# Mutations in a minibinder designed against Phytoplasma SufU

The target was SufU from Phytoplasma, a sulfur transfer protein in Fe-S cluster assembly. The site comprised a strand at its C-terminus and the adjacent helices, and the binder was an 89-residue miniprotein.

Target sequence, possibly a single domain: MNKLYRDLIVKHYRNPLNKGLVKDSESINYRVMQKKNISCGDEIILQVKFENRNITDIKYEVRGCAILIASASLLSSHLNKNNLILAFHKIQNFCNMLKNKFFDPSYLDKELQSLKVIQNFPGKFICASMPWTLLLQMIKNQAKNKKILISF

Starting binder sequence: MKLLSKLKKGSVEVDVDDAFDLVEKLFEQGVANQIKDAFLEIIFDGEESINVKEMFAELESKKDEKYDEEFEKGEELFVEFLKEKLEKQ

Folding the sequences together gives this model.
Amino acid sequence: MNKLYRDLIVKHYRNPLNKGLVKDSESINYRVMQKKNISCGDEIILQVKFENRNITDIKYEVRGCAILIASASLLSSHLNKNNLILAFHKIQNFCNMLKNKFFDPSYLDKELQSLKVIQNFPGKFICASMPWTLLLQMIKNQAKNKKILISF
Amino acid sequence: MKLLSKLKKGSVEVDVDDAFDLVEKLFEQGVANQIKDAFLEIIFDGEESINVKEMFAELESKKDEKYDEEFEKGEELFVEFLKEKLEKQ
Repeated sequence: MNKLYRDLIVKHYRNPLNKGLVKDSESINYRVMQKKNISCGDEIILQVKFENRNITDIKYEVRGCAILIASASLLSSHLNKNNLILAFHKIQNFCNMLKNKFFDPSYLDKELQSLKVIQNFPGKFICASMPWTLLLQMIKNQAKNKKILISF
Repeated sequence: MKLLSKLKKGSVEVDVDDAFDLVEKLFEQGVANQIKDAFLEIIFDGEESINVKEMFAELESKKDEKYDEEFEKGEELFVEFLKEKLEKQ
């Protein structure tokens, strides 16, 4: 677990997947959202293409610690090409895992589960979770309703 | 389903996050995930409501026998939630 975690962070930090924002003319088909952690200066911009109920592309720029960069790379590789419901579940379970809450491991492969060690470093929670919580907000923005009407 | 048939006809509106938190408390994770899937389809497909009697009937048709007691407990607590919410209207 610790070796897998360390190797994964180094791999994605050195060679981040899908990094690089789409240029102006191509960006019209993407939703864009940005988040900055004021206390440490970590910053991420996500560009996400939504088609119907699917994520079809994830691009990003990121500035910050190695854990933030690796987390953004892992997000893009694991959530790209997912339908919104699957993505929602993966994000919720990943964030619950980092917070040491109950989570369903069937949504997270062994790579993602190796980040469980971050529970021991609360100061790293924001770095590890920030790309995931930003994408979750973008997914929620695709919803037509924020409330559910329950009839009986 | 006896509790549902005694529930006064009506509707209540629940925030998505509150609905998810409630379902995770009341049901084991497999059932909770199925209910959350139904909620997500409502909010992404634009349907305006979910009928709780129909939802629980569908879940019962898919259940293993091991769900009977835990499912009934969760159903009871969910109906109690609906009663409380309806009284505030």

Every statement about binding came from a prediction, with structures and outcomes alike computed rather than measured.

In the starting model, both binder strands formed backbone hydrogen bonds with the target strand, Lys147 to Phe152, while binder helix 3 lay against target Ile85, Phe88 and His89. Each mutant was made from and compared with the template, meaning the best design up to that point.

## Mutations to Thr16, Phe33 and Gln51

With threonine in place of Val16, phenylalanine in place of Asn33 and glutamine in place of Asn51, predicted affinity decreased sharply. Val16 in helix 2 had rested against target Lys146, Lys147 and Ile148, whereas both asparagines only grazed the target. The mutant could not be placed reliably. A hydroxyl may have suited the Val16 site poorly, although that mutation was not isolated.

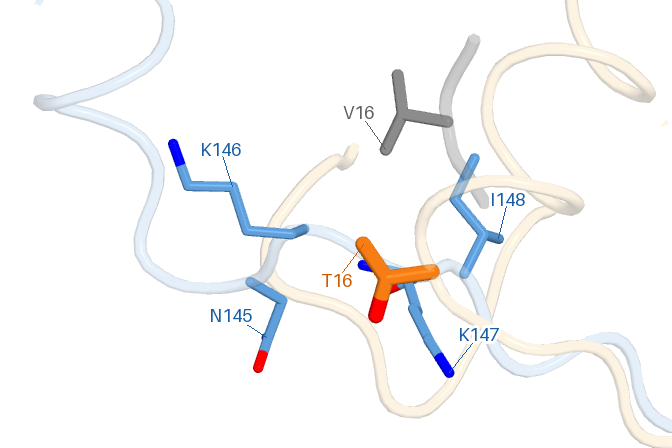
Threonine (orange) in place of Val16 (gray), overlaid on the template pose, with target Asn145 to Ile148 (blue). Only one of the repeated predictions is pictured each time, with dashes for its possible hydrogen bonds; the discussion ignores those that don't recur across predictions.

## Mutations to Gln44 and Ala47

Glutamine in place of Phe44, with alanine in place of Glu47, gave a large predicted loss. Phe44 in helix 3 had sat among target Leu84, Ile85, Ile139, Gln142 and Ala143, while loop residue Glu47 had no lasting contact. No dependable complex emerged, plausibly because a polar amide could not replace an aromatic ring in this mostly hydrophobic patch.

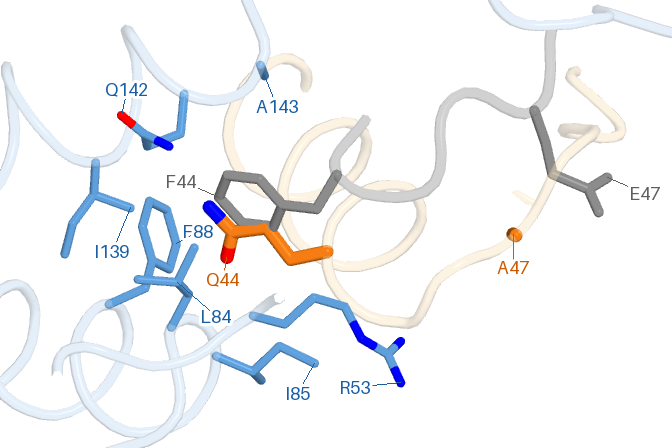
Glutamine in place of Phe44 and alanine in place of Glu47, with target Leu84, Ile85 and Ile139.

## Mutations to Lys41 and Glu78

The combination of lysine in place of Glu41 and glutamate in place of Phe78 was predicted to be neutral, and the template was kept. Position 41 in helix 3 loosened its contact with target Ile85, and position 78 in helix 5 lost a marginal one with target Ile150. Elsewhere, binder Val16 exchanged target Lys146 and Lys147 for Phe88, so gains may have offset losses.

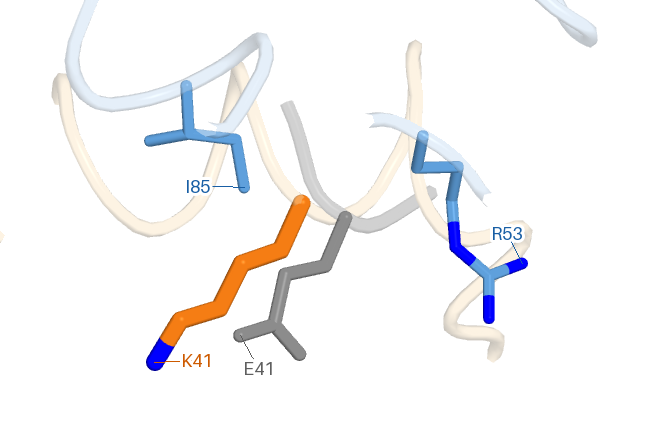
Lysine in place of Glu41, with target Arg53 and Ile85.

## Mutations to Ser10, Met12 and Gln13

Predicted binding was weaker with serine in place of Gly10, methionine in place of Val12 and glutamine in place of Glu13. In strand 1, Gly10 and Val12 had paired with the backbone of target Phe152 and Ile150, and Glu13 had touched target Lys147. The mutant's placement was uncertain. Losing valine, whose branched side chain favors strands, may have loosened the pairing.

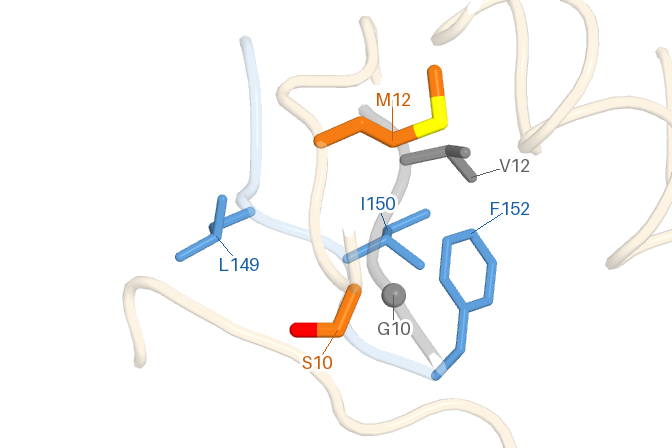
Methionine in place of Val12 and serine in place of Gly10, with target Leu149, Ile150 and Phe152.

## Mutations to Glu45, Ala47 and Thr49

With glutamate in place of Asp45, alanine in place of Glu47 and threonine in place of Ser49, predicted affinity increased greatly. Position 45 in helix 3 traded a salt bridge to target Arg53 for contact with target Ile85, while Ala47 made no persistent contact. Thr49 in strand 2 kept target Leu149 and added Ser151.

The binder also shifted, gaining hydrogen bonds from its Asp17 to the target Asn145 backbone and from its Asp37 to target Gln92. Threonine's extra methyl and preference for strands may have helped, but no mutation could be credited alone. This mutant became the template.

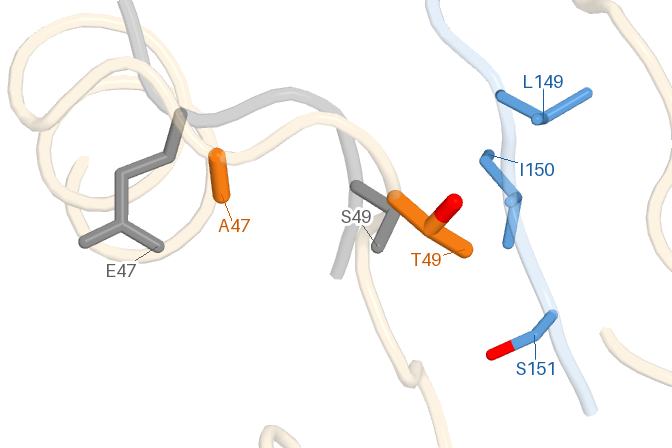
Threonine in place of Ser49 and alanine in place of Glu47, with target Leu149 to Ser151 and the old binder overlaid on the new pose.

## Mutations to Glu12, Ala13 and Phe82

The mutant with glutamate in place of Val12, alanine in place of Glu13 and phenylalanine in place of Leu82 was expected to be a much weaker binder. Val12 and Glu13 had lined the target strand, and Leu82 in helix 5 had met target Ile150 and Phe152. Charge or bulk near these hydrophobic residues may have been unfavorable, though no reliable model was available to show it.

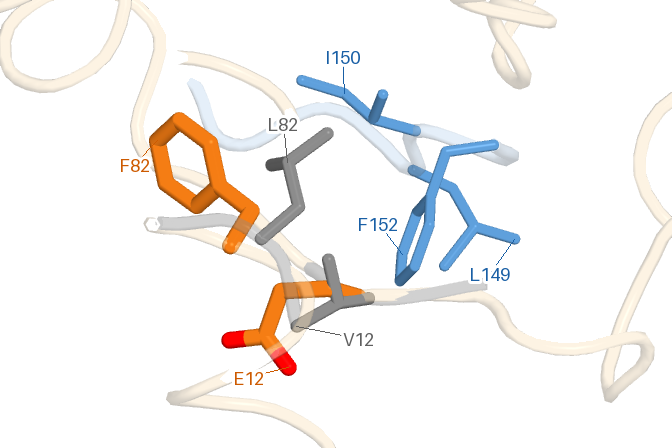
Glutamate in place of Val12 and phenylalanine in place of Leu82, overlaid on the template pose, with target Ile150 and Phe152.

## Mutations to Met44 and Phe82

A large predicted loss followed from methionine in place of Phe44 and phenylalanine in place of Leu82. Phe44 had been seated against target Leu84, Ile85, Phe88 and Ile139, and Leu82 against target Ile150 and Phe152. The mutant had no well-defined binding mode. Both replacements were hydrophobic, suggesting that shape also mattered at one or both sites.

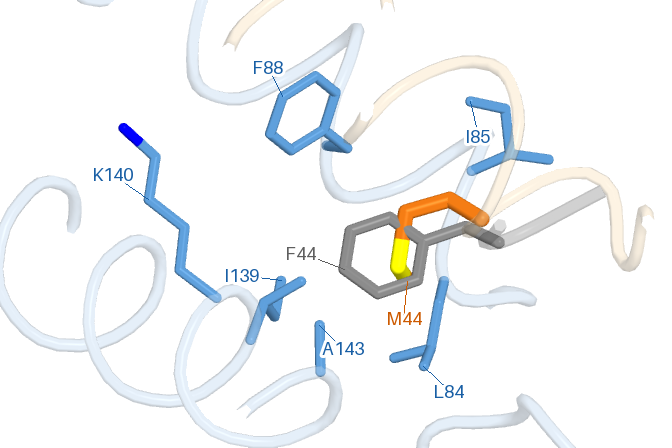
Methionine in place of Phe44, overlaid on the template pose, with target Leu84, Ile85, Phe88 and Ile139.

## Mutations to Trp10, Asp43 and Leu52

Together, tryptophan in place of Gly10, aspartate in place of Ile43 and leucine in place of Val52 were predicted to be strongly deleterious. Gly10 had paired with target Phe152, Ile43 in helix 3 had covered target Ile148, and Val52 in helix 4 had touched target Ile150 and Phe152. The new contacts were unresolved, leaving both crowding and a charge against a nonpolar surface as possible causes.

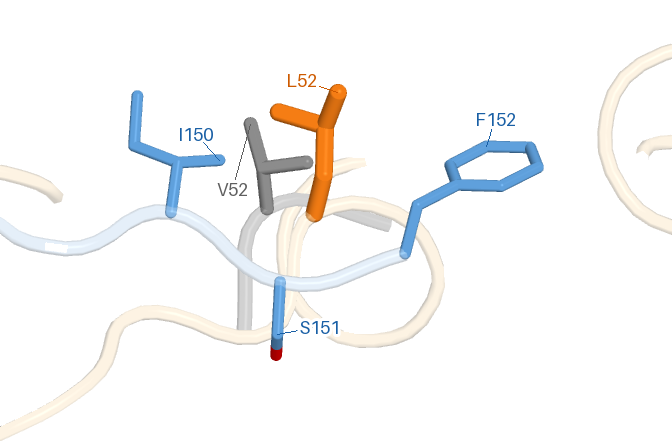
Leucine in place of Val52, with target Ile150, Ser151 and Phe152.

## Mutations to Ile13, Ala15 and Asp43

Isoleucine in place of Glu13, alanine in place of Asp15 and aspartate in place of Ile43 made predicted binding much weaker. The mutations removed two strand 1 acids beside the positive target Lys147, as well as a hydrophobic partner of target Ile148. Again no trustworthy complex was found with Asp43, which cast suspicion on it without isolating it.

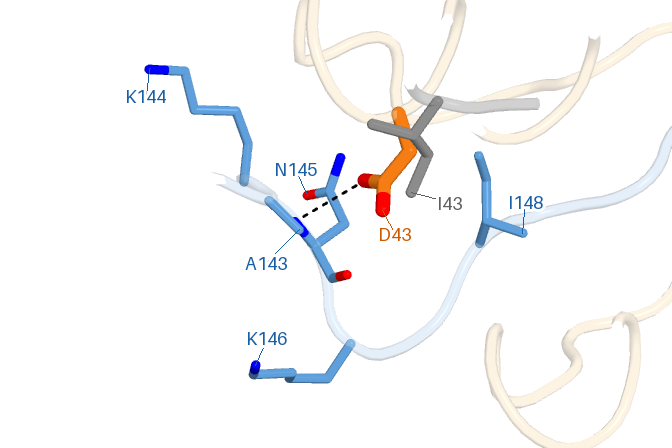
Aspartate in place of Ile43, with target Ala143, Lys146 and Ile148.

## Mutations to Gln17 and Phe49

With glutamine in place of Asp17 and phenylalanine in place of Thr49, predicted affinity decreased. Position 17 in helix 2 lost its hydrogen bond to the target Asn145 backbone and leaned on target Lys144 instead. Phe49 retained target Leu149 but not Ser151. Either loss may have outweighed the packing gained nearby.

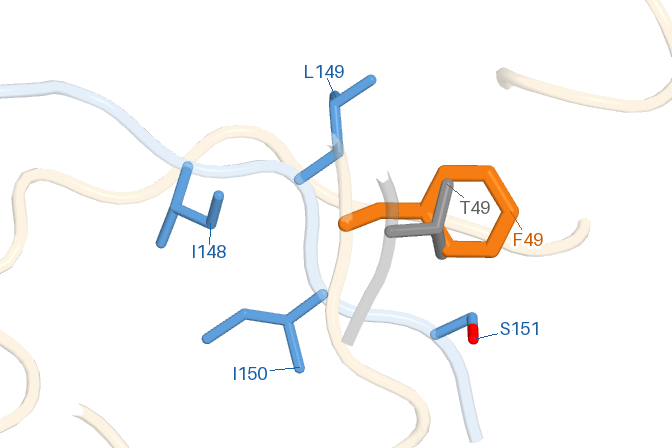
Phenylalanine in place of Thr49, with target Ile148 to Ser151.

## Mutations to Val43, Tyr48 and Tyr82

Valine in place of Ile43, tyrosine in place of Glu48 and tyrosine in place of Leu82 produced a large predicted loss. Loop residue Glu48 had only brushed target Leu149, so a shorter side chain at target Ile148 or a larger one at target Ile150 and Phe152 seemed likelier causes. Like the earlier mutants with an aromatic residue at 82, this one could not be positioned with confidence.

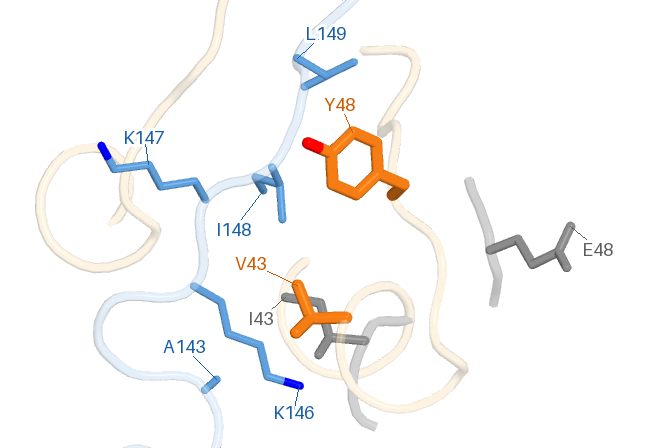
Valine in place of Ile43 and tyrosine in place of Glu48, with target Ala143, Ile148 and Leu149.

## Mutations to Leu13, Met14 and Gln50

With leucine in place of Glu13, methionine in place of Val14 and glutamine in place of Ile50, predicted binding was far weaker. Yet Leu13 still touched target Lys147, Met14 still paired with target Ile148, and Gln50 with target Leu149 and Ser151. These contacts did not explain the result. Removing two branched strand residues may have contributed, as may the lost hydrogen bond from binder Asp17 to target Asn145.

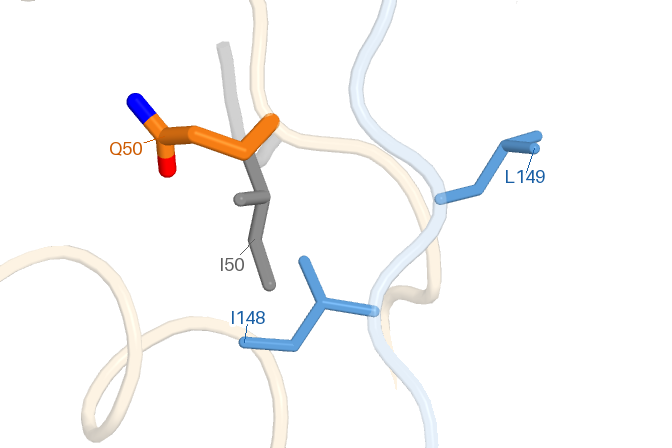
Glutamine in place of Ile50, with target Ile148 and Leu149.

## Mutations to Asp45, Ser49 and Asp51

The mutant carrying aspartate in place of Glu45, serine in place of Thr49 and aspartate in place of Asn51 was expected to be a weaker binder. Asp45 recovered its salt bridge to target Arg53, but Ser49 lost target Ser151, and the hydrogen bonds to target Asn145 and Gln92 disappeared. Position 51 remained peripheral. This suggested that Glu45, Thr49 or both had contributed to the earlier predicted gain.

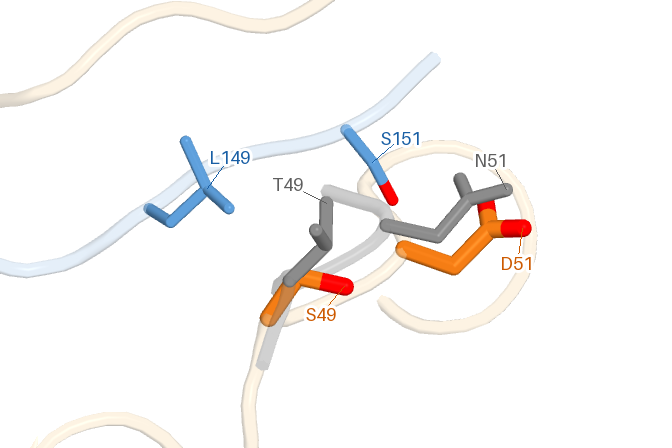
Serine in place of Thr49 and aspartate in place of Asn51, with target Leu149 and Ser151 and the old binder overlaid on the new pose.

## Mutations to Phe14 and Ile86

Phenylalanine in place of Val14, with isoleucine in place of Leu86, was predicted to be highly deleterious. Phe14 in strand 1 kept its contacts with target Ile148 and Ile150, and Ile86 in helix 5 still met target Phe152. The cost may have been indirect, since binder Asp17, Asp37 and Phe39 lost contacts with target Asn145, Lys140 and Ile148, respectively.

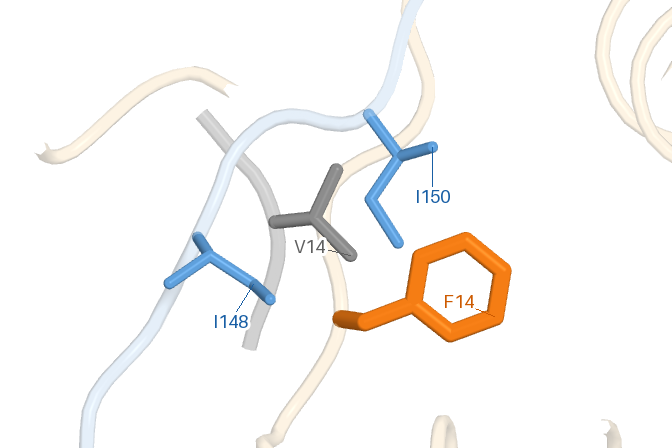
Phenylalanine in place of Val14, with target Ile148 and Ile150.

## Mutations to Thr27 and Asp51

Threonine in place of Phe27 and aspartate in place of Asn51 gave a large predicted gain. Phe27 in helix 2 had made no consistent contact, whereas Thr27 lightly touched target Gln92, Asn93, Asn96 and Phe102. Asp51 still only skimmed target Ser151. The binder moved, bringing its Phe20 against target Phe88 and Lys140.

A smaller, more polar residue at 27 may have let helix 2 settle against the target helices. Asp51 had also appeared in a mutant with a predicted loss, making Thr27 the likelier contributor, though neither was tested alone. This mutant became the template.

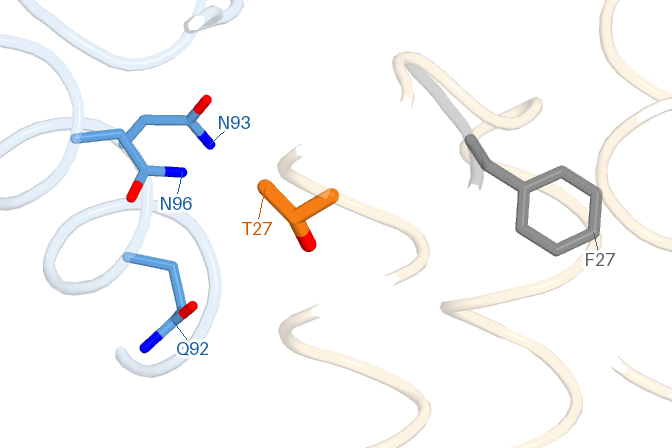
Threonine in place of Phe27, with target Gln92, Asn93 and Asn96 and the old binder overlaid on the new pose.

## Mutations to Ala24 and Lys33

With alanine in place of Glu24 and lysine in place of Asn33, predicted affinity was essentially unchanged, and the template was retained. Glu24 in helix 2 had touched target Gln92 and formed a salt bridge with target Lys140, while Asn33 in helix 3 had hydrogen-bonded to target Asp104 and Tyr107. Only faint contacts remained. These polar interactions may have added little because water competes for the same groups.

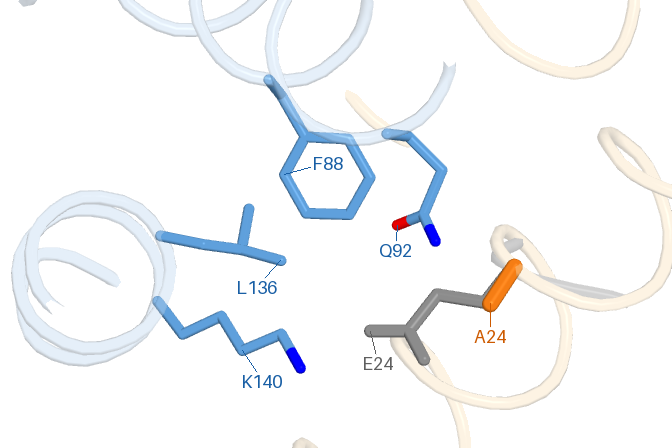
Alanine in place of Glu24, with target Phe88, Gln92, Leu136 and Lys140.

## The resulting design and what the predictions favored

The best design carried Thr27, Glu45, Ala47, Thr49 and Asp51. Its interface was modelled with confidence, and it was expected to be a much stronger binder than the starting design.

Final binder sequence: MKLLSKLKKGSVEVDVDDAFDLVEKLTEQGVANQIKDAFLEIIFEGAETIDVKEMFAELESKKDEKYDEEFEKGEELFVEFLKEKLEKQ

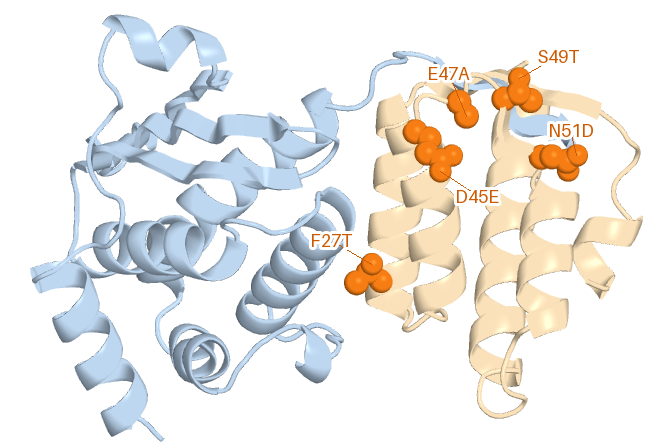
The final complex, with the target pale blue, the binder pale orange and side chains that differ from the start as orange spheres.

The predictions favored backbone pairing with the target's terminal strand through binder Gly10, Val12, Val14, Val16, Ile50 and Val52, mostly branched hydrophobic residues. Around this pairing, they favored aromatic Phe44 at target Leu84, Ile85 and Ile139, Phe20 and Leu40 at target Phe88, Ile43 at target Ile148, and leucines 82 and 86 at target Phe152. Predicted gains came from grouped mutations around this core, including small, polar threonines at 27 and 49 and a longer acid at 45, and both gains accompanied a shift in pose.

The predictions disfavored mutants that replaced Phe44, put a charge at 12 or 43, made 16 or 50 polar, or added bulk at 10, 14 or 82, although each of these changes was tested only alongside others. They were largely indifferent to the mutations at 24, 33, 41 and 78, and overall favored preserving strand pairing and hydrophobic fit over keeping individual salt bridges.